User: The target is a helix-turn-helix transcriptional regulator from Comamonadaceae.
Target sequence: MERTFSTSEEPTPEERAASSFRMLEAACREAGHFITGDGRVTDEAVAGLLGIAKDTLANWRAEGKGPRHYRIGIKGGRVTYRLDDLARWIESTRDDGPC
Starting binder, an antibody VH and VL: VH: QVQLVQSGAEVKKPGSSVKVSCKASGGTLSRSTISWVRQAPGQGLEWMGWIRFRNGKANYAQKFQGRVIITADESSNTAYMELNSLKSEDTAVYYCAKESYTYDEESDVWIEIGLDIWGQGTMVTVSS VL: DIVLTQTPLSLPVSLGDQASISCRSSQSSLLLEVLVGIHWYLQKPGQSPKLLIYKTSNRVSGVPDRFSGSGSGTDFTLKISRVEAEDLGVYFCSQDDLRGPVTFGAGTKLELK

Structure prediction before any mutation:
Amino acid sequence: MERTFSTSEEPTPEERAASSFRMLEAACREAGHFITGDGRVTDEAVAGLLGIAKDTLANWRAEGKGPRHYRIGIKGGRVTYRLDDLARWIESTRDDGPC
Amino acid sequence: QVQLVQSGAEVKKPGSSVKVSCKASGGTLSRSTISWVRQAPGQGLEWMGWIRFRNGKANYAQKFQGRVIITADESSNTAYMELNSLKSEDTAVYYCAKESYTYDEESDVWIEIGLDIWGQGTMVTVSS
Amino acid sequence: DIVLTQTPLSLPVSLGDQASISCRSSQSSLLLEVLVGIHWYLQKPGQSPKLLIYKTSNRVSGVPDRFSGSGSGTDFTLKISRVEAEDLGVYFCSQDDLRGPVTFGAGTKLELK
């Protein structure tokens, strides 16, 4: 069965985010990062994906910027990130650009 | 197959502005991203910015921020790059280029191919 | 911004030689390796650049299989198994970090000895 090849039209932001999520999920599994049943990973995994220090990512959280994060547990619980939120954040950053 | 045709060569004085056009034929740019890349004589490639026709959003390299304006006219299927406050260092060939994509049905992912379709280039010479 | 350093800047060859061009990025991330990768372009004199390889190792349709791309981390390579006359010109690597400007290497001129 020959594959269907799409032409020069770019995917929508939603299609790009879904595609990026699938690629990030596959990369996390290959790297051996644990992914929770609801698609979350640790801040260490996210820092590695973004190519930044874990402390830099923590500073972003304190400043109210960066990908959406979630705290699990009582008082000072572990920080996790959903891979689909990360994918959407990455793709929204691409659309907005530096300026 | 989409083709990009750019406006003709220009000779400009320092301090003036230039506006280069990039018109597509053989297809529409309505869901496309156009980049502008320049090349000074004997030098490498330098990315200036891109524009997405879908929403008119442009993104600029920091070096050109404040001097370059990239716009899109969907009705004429044309992108424009305007560079202001020209200096002799801006003498270069200016290219427009279009990003292309492939879709892998098996994995359901879109893959960026990069700048696949290039205009012929527009020589801009800045001299007194 | 991600800086791409190409080596060598000039690569003299005889036809039929194997050629190898290196592109080193100033930063590494799974994002660069997973989502974007390195693209390779060939520019012949008087012509616009031509895309050869996308996402590190994928040949554009119509590009001969003597061209191969590879790499990971910060180190990327374009190889030509048997150089032909049509392969002469300047090769550029490129990246699109999802968060910053598109950047190009300085180029490698593949030329006859």
């Amino acid at each position: 069965m020959e594959r269907t090849f799409s032409t020069s039209e770019e995917p929508t932001p939603e299609e790009r985010a879904a595609s990026s999520f699938r690629m990030l999920e596959a990369a996390c599994r290959e790297a051996g990062h644990f992914i929770t049943g609801d698609g979350r990973v640790t801040d260490e995994a996210v820092a590695g994906l973004l190519g930044i220090a874990k402390d830099t990512l923590a500073n972003w959280r304190a400043e109210g910027k960066g990908p959406r994060h979630y705290r699990i547990g009582i008082k000072g619980g572990r920080v996790t990130y959903r891979l689909d939120d990360l994918a959407r954040w990455i793709e929204s950053t691409r659309d907005d650009g530096p300026c | 197959q989409v083709q990009l045709v750019q406006s003709g060569a220009e000779v400009k004085k320092p301090g003036s502005s230039v506006k280069v056009s990039c018109k597509a034929s053989g297809g529409t740019l309505s869901r496309s991203t156009i980049s502008w890349v320049r090349q000074a004589p004997g030098q490498g490639l330098e990315w200036m910015g891109w524009i997405r026709f879908r929403n008119g959003k442009a993104n600029y390299a920091q070096k050109f921020q404040g001097r370059v304006i990239i716009t899109a006219d969907e009705s004429s299927n044309t992108a424009y790059m305007e560079l202001n406050s020209l200096k002799s260092e801006d003498t270069a060939v200016y290219y427009c280029a279009k990003e292309s994509y492939t879709y892998d049905e098996e994995s359901d992912v879109w893959i960026e191919i990069g700048l696949d379709i290039w205009g012929q280039g527009t020589m801009v010479t800045v001299s007194s | 911004d991600i800086v791409l350093t190409q080596t060598p800047l000039s690569l003299p060859v005889s036809l039929g030689d194997q050629a190898s061009i290196s592109c080193r990025s100033s930063q590494s991330s799974l994002l660069l390796e997973v989502l974007v990768g390195i693209h390779w372009y060939l520019q012949k004199p008087g012509q616009s650049p031509k895309l050869l390889i996308y996402k590190t190792s994928n040949r554009v349709s119509g590009v001969p299989d003597r061209f191969s791309g590879s790499g990971s981390g910060t180190d990327f390579t374009l190889k030509i198994s048997r150089v032909e006359a049509e392969d002469l010109g300047v090769y550029f690597c490129s990246q699109d970090d999802l968060r910053g400007p598109v950047t190009f290497g300085a180029g490698t001129k593949l030329e006859l000895k």
All structures and binding effects discussed here are computed predictions, not measurements. Residues are numbered sequentially along each chain. Step 1 makes two VH mutations, R31K in CDR-H1 and A58G in CDR-H2. How does the pair fare?

Expert: It ranks level with the starting design, which remains the running best. R31 lies beside an acidic stretch of the target, with salt bridges to E9 and E15. K31 keeps the one to E9 but loses E15 and a side-chain hydrogen bond to the backbone of E10. Position 58 has no steady target contact with either residue. Lysine probably serves here because it keeps the positive charge.

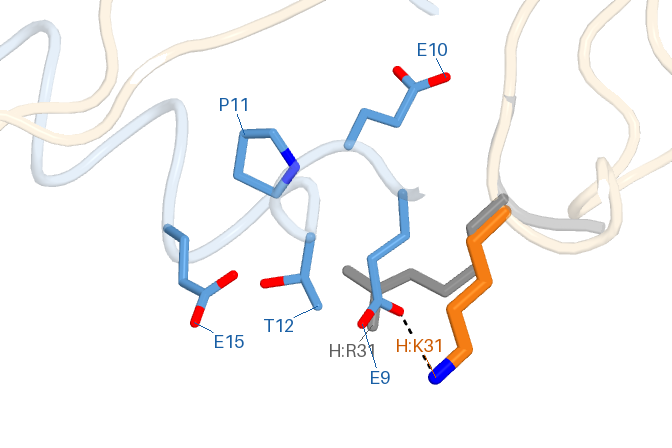
VH R31K near target residues E9, E10, P11, T12 and E15, with the old side chain in gray, the new one in orange and the target in blue. The close-ups each come from a single predicted structure, whose polar contacts are dashed; the text follows the consensus of the predictions, so the two can differ.

User: Step 2 combines VH K57E and Y101R with VL S29D and L35M. What happens?

Expert: The group ranks far lower than the running best, so none of it is kept. The model gives no reliable placement of this variant, so only the old contacts can be read. VH K57, in CDR-H2, touches the target's D96, and VH Y101, in CDR-H3, hydrogen-bonds to E10 and rests on P11. In CDR-L1, VL S29 sits at the edge of G48 to G51, while VL L35 is tucked among S20, M23, L24 and I90. K57E would put a negative charge near D96, which may hurt, but four mutations came together and none can be singled out.

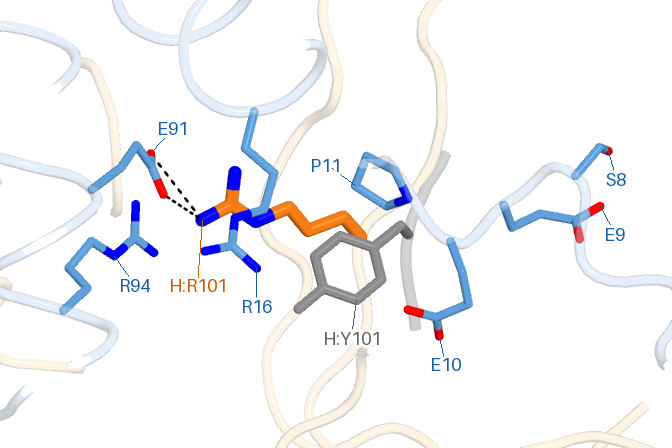
VH Y101R near target residues S8, E9, E10, P11, R16, E91 and R94.

User: Step 3 goes back to the starting design and adds VH R31F with VL L30G, L35F and L98W. Better or worse?

Expert: Neither: the group is predicted to be tolerated, and the running best stands. The binder settles in a shifted pose. F31 gives up the charged contacts and touches the target's T12 and P13 instead. G30 loses most of L30's hold on L49. F35 stays against S20, M23 and L24 but leaves I90. In CDR-L3, VL L98 touches I90 and R94, whereas W98 reaches L50, W60 and W89. New nonpolar contacts may offset the lost charge pairing, though the four effects can't be separated.

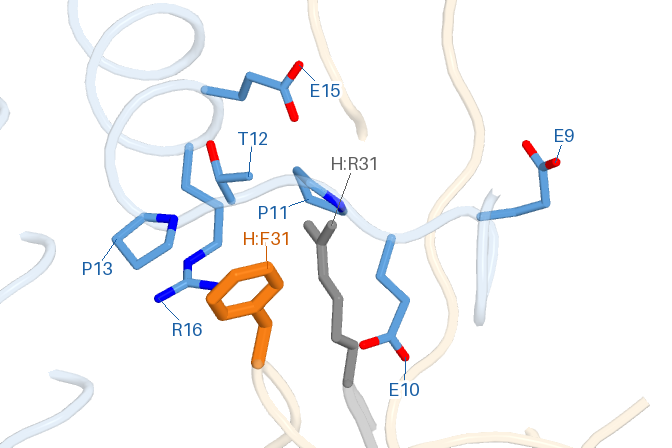
VH R31F near target residues E9, E10, P11, T12, P13, E15 and R16.

User: Step 4 takes VH K57R, N59T and I113M together with VL L30F. Where does that land?

Expert: It comes out even with the running best in the prediction, and nothing is carried forward. R57 forms a salt bridge with the target's D96, where K57 had a side-chain hydrogen bond to that residue's backbone. T59, also in CDR-H2, makes fuller contact with P98 than N59 did. In CDR-H3, M113 only grazes S6, and I113 had no steady contact at all. F30 loses L30's contact with L49. The gains near D96 and P98 may compensate for that loss.

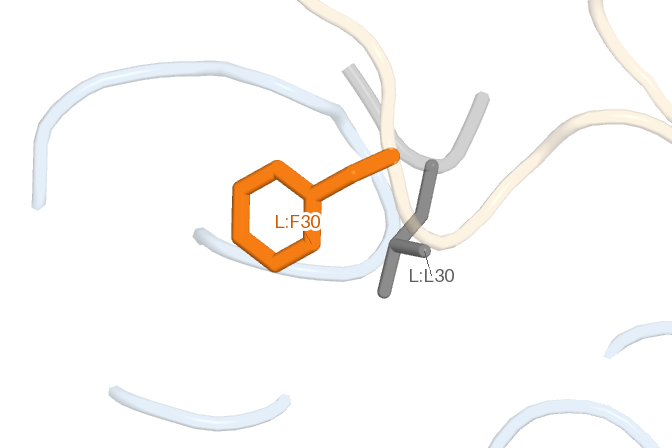
VL L30F, with the old binder laid onto the new pose; no target residue is close enough to be drawn.

User: Step 5 is VL L30Y with VL R99Q. What does the prediction say?

Expert: It says the pair is tolerated, with no real change in rank, so the starting design stays the running best. Y30 still touches the target's L49 and adds A27 and A31. In CDR-L3, Q99 keeps R99's contact with T93 but drops W89. Elsewhere, VH R31 loses its side-chain hydrogen bond to the backbone of E10. The wider reach of the larger tyrosine may balance these losses.

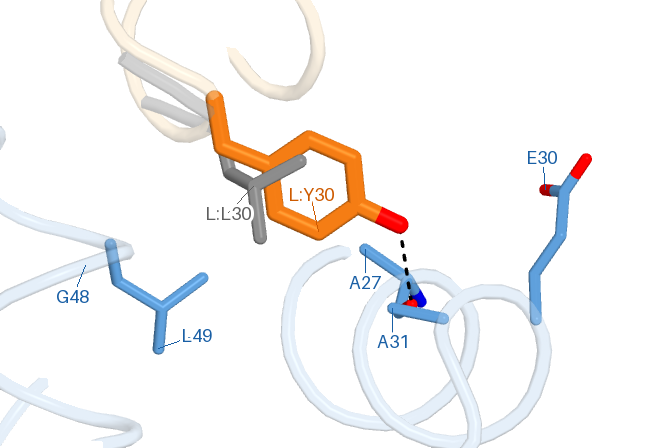
VL L30Y near target residues A27, E30, A31, G48 and L49.

User: Step 6 changes VH R52K and R54Y along with VL S57T and R99K. Is the running best displaced?

Expert: Yes. The group is a better predicted binder, and all four mutations are carried forward. In CDR-H2, R52 and R54 both pair with the target's D95, yet both also sit close to R16, which is positive too. K52 keeps the salt bridge with D95 but not the one R52 had with E10, and Y54 keeps R54's contact with P13. In VL, position 57 touches nothing before or after, and K99 only skims T93, G97 and P98, without R99's contact with W89. The pose shifts: VH R31 leaves E9, while VH K98 gains a salt bridge with E10. Less crowding of positive charge around R16 may help, but no single mutation earns the credit.

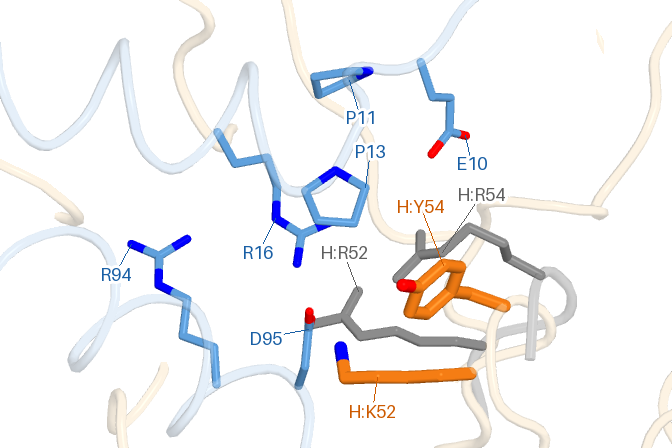
VH R52K and R54Y near target residues E10, P11, P13, R16, R94 and D95.

User: Step 7 adds VH D116Y and VL N58V to that design. Any effect?

Expert: None to speak of; the pair ranks about equal to the running best and is not kept. D116, in CDR-H3, and N58, in CDR-L2, have no steady contact with the target, and neither do their replacements. A few neighbors adjust: VH Y54 leaves P13, VL L31 leaves L24, and VL K99 touches P98. With both positions off the interface, a small effect is unsurprising.

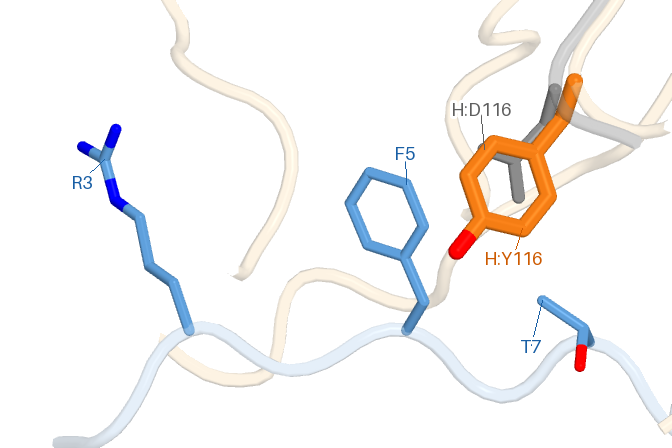
VH D116Y near target residues R3, F5 and T7.

User: Step 8 is a single mutation, VL V36Y in CDR-L1. How does it do?

Expert: It ranks higher, and Y36 joins the running best. V36 only just reaches the target's R94, whereas Y36 rests against it. Other residues gather there as well: VH W50 makes contact with R94, and VL D96 forms a salt bridge with it. VH K52 also ends up near R94, a pairing of like charges. The larger aromatic side chain probably covers R94 better than valine can.

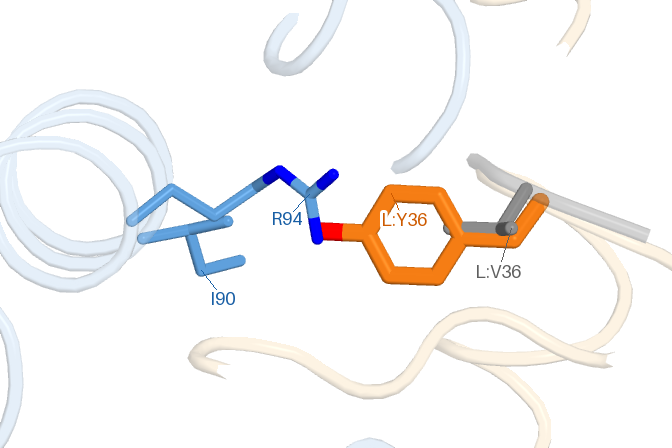
VL V36Y near target residues I90 and R94.

User: Step 9 brings in VH W50Q, Y54V and V109N, plus VL L98K. What is the result?

Expert: The group is predicted to be damaging, and the running best is unchanged. Q50 still touches the target's R94 and hydrogen-bonds to it. V54 loses Y54's hydrogen bond to D95 and only brushes P13. In CDR-H3, N109 keeps S19 and hydrogen-bonds to R22 but loses V109's contact with M23. VL L98 lies against W89, I90, T93 and R94; K98 in its place loses that nonpolar contact and puts a positive charge near R94. That mismatch may contribute, though the four changes are not separated. The salt bridges from VH D108 to R22 and from VH E112 to R94 also disappear.

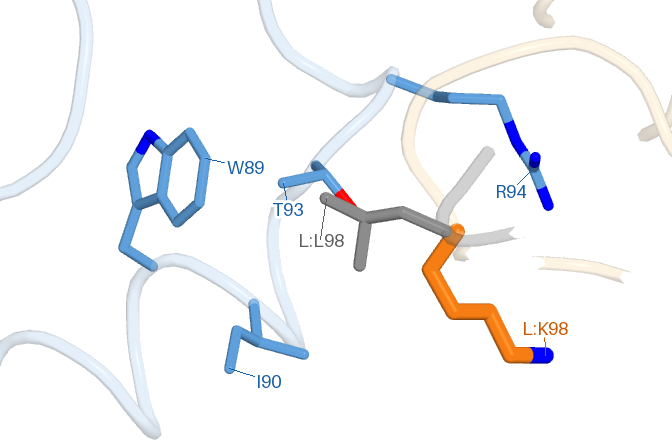
VL L98K near target residues W89, I90, T93 and R94.

User: Step 10 tries VH R31K with VL S28F, L30N and L98V. Ahead or behind?

Expert: Behind: the group is a poorer predicted binder and is dropped. VH K31 still contacts the target's E10 but loses R31's hydrogen bond to S8. VL position 28 stays at the margin, near G51, with either residue. N30 holds L49 and lets go of A27. V98 keeps I90 and T93 but loses W89, R94 and a backbone hydrogen bond to R94. The smaller valine and the polar asparagine probably cover less of this nonpolar surface, though their shares are unknown.

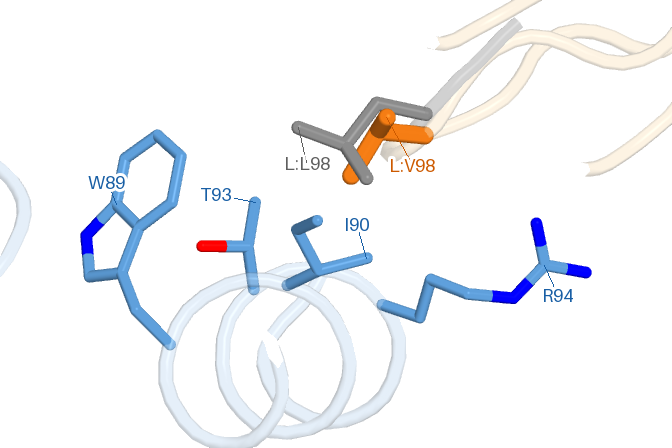
VL L98V near target residues W89, I90, T93 and R94.

User: Step 11 pairs VH R31K with VH N59A. What now?

Expert: The pair is predicted to be tolerated, with rank essentially unchanged, and is not carried forward. K31 stays against the target's E10 but loses R31's side-chain hydrogen bonds to S8 and to the backbone of E10. A59 touches G97, where N59 only skimmed P98. VH W47 picks up P98, while VH K57 leaves D96. As in step 1, keeping a positive charge at position 31 may be enough to hold the rank.

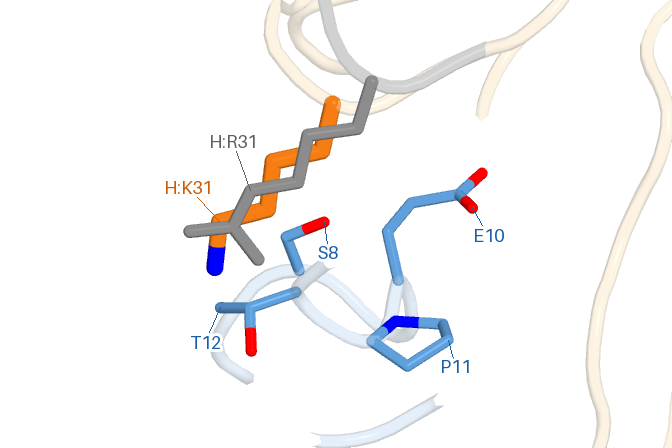
VH R31K near target residues S8, E10, P11 and T12.

User: Step 12 is VL L30S by itself. How does it rank?

Expert: It ranks lower, so L30 stays. In the running best, L30 lies against the target's A27 and L49; S30 keeps only L49. VH K57 also leaves D96, and VL L98 loses its backbone hydrogen bond to R94, while VL Y36 gains a hydrogen bond to R94. Serine is small and polar, so it likely fills this nonpolar spot less well.

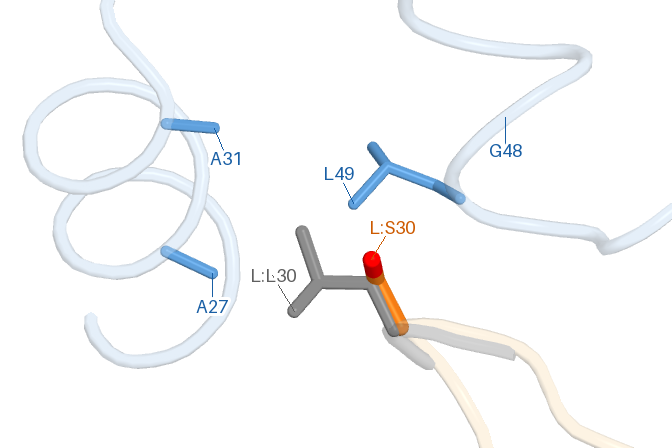
VL L30S near target residues A27, A31, G48 and L49.

User: Step 13 makes two CDR-L1 mutations in VL, L30I and L35V. What does the prediction give?

Expert: It puts the pair behind the running best, and neither mutation is kept. I30 holds the target's L49 and pairs with it backbone to backbone, but loses A27. L35 sits against S20, M23 and I90; V35 keeps M23 and touches L24, but gives up S20 and I90. VH V109 also leaves M23. Valine's shorter side chain may leave the pocket less filled, although this step can't divide the loss between the two positions.

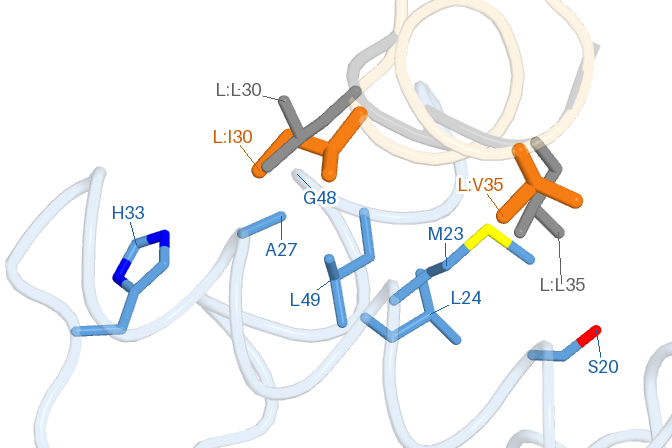
VL L35V and L30I near target residues S20, M23, L24, A27, H33, G48 and L49.

User: Step 14 changes two CDR-H3 residues, VH E99R and V109E. Does the rank move?

Expert: Hardly; the pair comes out level with the running best, which is retained. E99 has a salt bridge with the target's R94. R99 instead pairs with E10 and D95, though it also lies near the positive R16 and R94. E109 holds on to M23 but loses V109's contacts with S19 and R22. VH R31 regains E9. The new salt bridges may make up for the contacts lost.

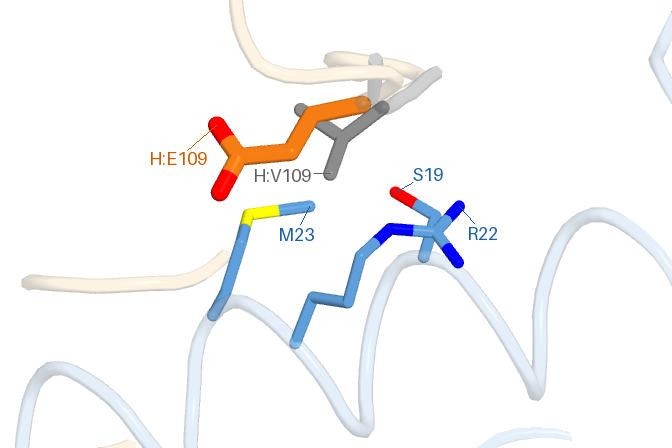
VH V109E near target residues S19, R22 and M23.

User: Step 15 puts VL S29Y and V34D into CDR-L1. What follows?

Expert: A far lower rank; the pair is predicted to be strongly damaging and is discarded. Position 29 remains peripheral, with Y29 only skimming the target's L50. V34 rests on M23 and A27, and D34 keeps M23 alone. The pose shifts, and VL L30 loses A27 too. A charged aspartate is a poor match for nonpolar M23 and A27, which may explain much of the drop, but S29Y changed at the same time.

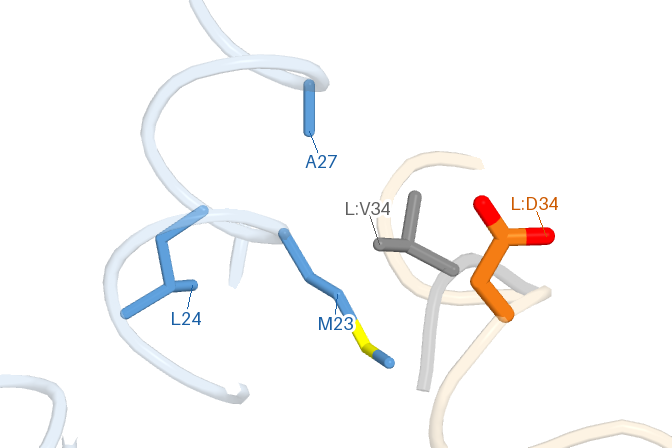
VL V34D near target residues M23, L24 and A27.

User: Step 16 tests VL L35V on its own. Result?

Expert: It is a poorer predicted binder, and L35 is retained. V35 keeps the target's M23 but loses S20 and I90. VH V109 leaves M23 as well, and backbone hydrogen bonds from VL D97 and L98 to R94 vanish, while VL Y36 gains one to R94 through its side chain. The likely reason is size: valine is shorter than leucine and reaches less of this pocket.

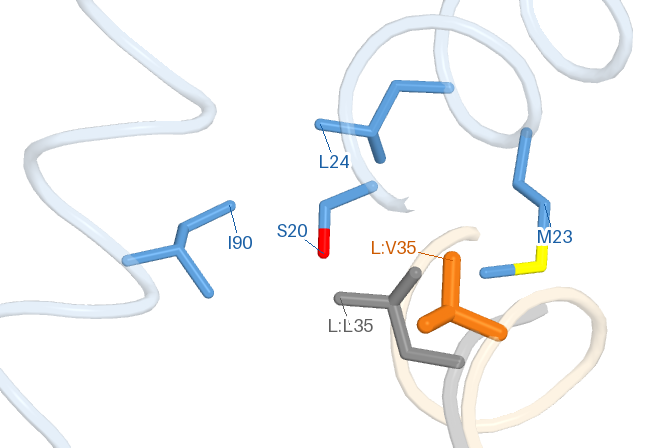
VL L35V near target residues S20, M23, L24 and I90.

User: Step 17 joins VH E112Y, in CDR-H3, to VL P101R, in CDR-L3. Does the pair help?

Expert: It is predicted to be advantageous, and both mutations enter the running best. E112 has a salt bridge with the target's R94, whereas Y112 barely reaches that residue. Position 101 has no steady contact either way. Elsewhere, VL S29 gains a side-chain hydrogen bond to the backbone of L50, VL L30 pairs with L49 backbone to backbone, and VL L31 touches L24; VH W50 leaves R94. The contacts don't clearly explain the gain, and the two mutations aren't separated.

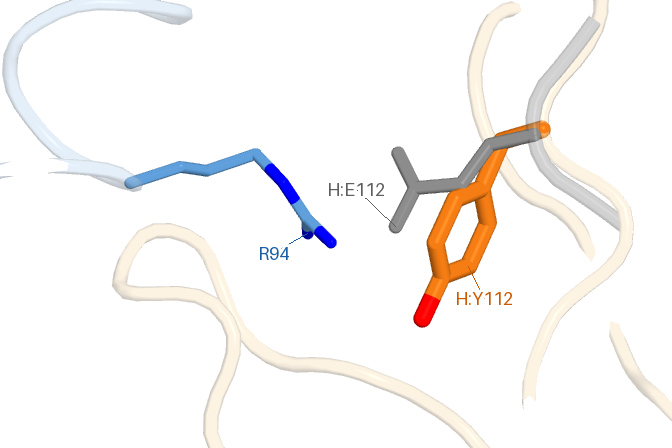
VH E112Y near target residue R94.

User: Step 18 makes two more CDR-H3 mutations, VH I113R and D116A. How do they fare?

Expert: They leave the rank about where it was and are not adopted. Neither position has steady contact with the target before or after. VH S32 loses a hydrogen bond to E10 and VL L31 loses L86, with no visible cost. Positions this far from the target would be expected to matter little.

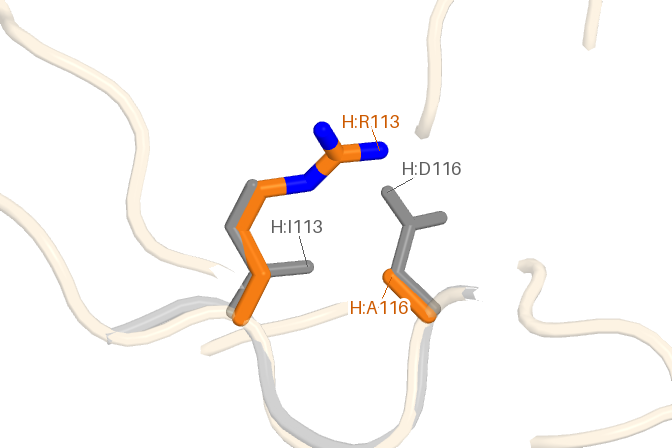
VH I113R and D116A; no target residue is close enough to be drawn.

User: Which design stands at the end?

Expert: The one from step 17, which ranks far higher than the start. It carries VH R52K, R54Y and E112Y, and VL V36Y, S57T, R99K and P101R.
Final design: VH: QVQLVQSGAEVKKPGSSVKVSCKASGGTLSRSTISWVRQAPGQGLEWMGWIKFYNGKANYAQKFQGRVIITADESSNTAYMELNSLKSEDTAVYYCAKESYTYDEESDVWIYIGLDIWGQGTMVTVSS VL: DIVLTQTPLSLPVSLGDQASISCRSSQSSLLLEVLYGIHWYLQKPGQSPKLLIYKTTNRVSGVPDRFSGSGSGTDFTLKISRVEAEDLGVYFCSQDDLKGRVTFGAGTKLELK

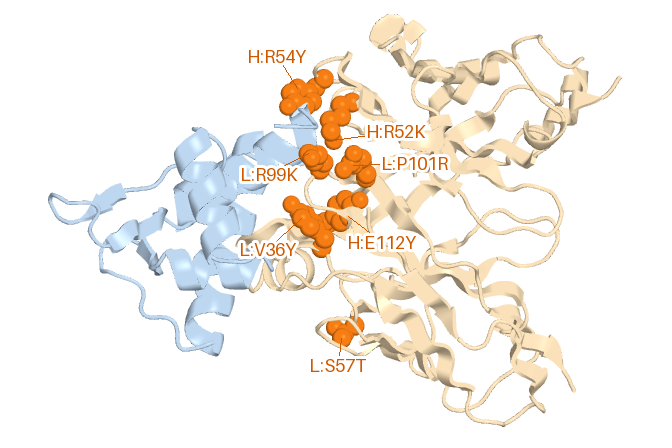
The whole final complex, target in pale blue and binder in pale orange, with the side chains that differ from the start shown as orange spheres.

User: So what does this target want from a binder?

Expert: The predictions favor nonpolar side chains in CDR-L1 against the target's M23, L24, A27, L49 and I90. VL L35 is the clearest case: valine ranks lower there even alone, while phenylalanine was tolerated within a group. At VL position 30, serine alone is damaging, and leucine or a large aromatic looks safer; glycine passed only in a group with a shifted pose. VL 34 should probably stay nonpolar, since aspartate appeared in a far lower-ranked pair. VL 98 seems to suit leucine, with lysine and valine both found in losing groups.

Next to the target's R94, tyrosine at VL 36 is the one gain pinned to a single mutation.

VH meets the acidic residues. Lysine at 52 and tyrosine at 54 work together near D95 and R16, though their separate shares are unknown. VH 57 favors a positive charge beside D96: arginine was tolerated, and glutamate fell in a far lower-ranked group. VH 31 is forgiving, accepting lysine twice and phenylalanine once within a group. VH K98 and D108 form salt bridges with E10 and R22 in the final model, but no step tests them.

What to avoid, then, is charge or lost bulk against the nonpolar patch, and negative charge beside D96. Positions without steady contact, such as VH 113 and 116, offer little to gain. A lost salt bridge isn't always costly either: VH E112Y gave one up in a pair that ranked higher.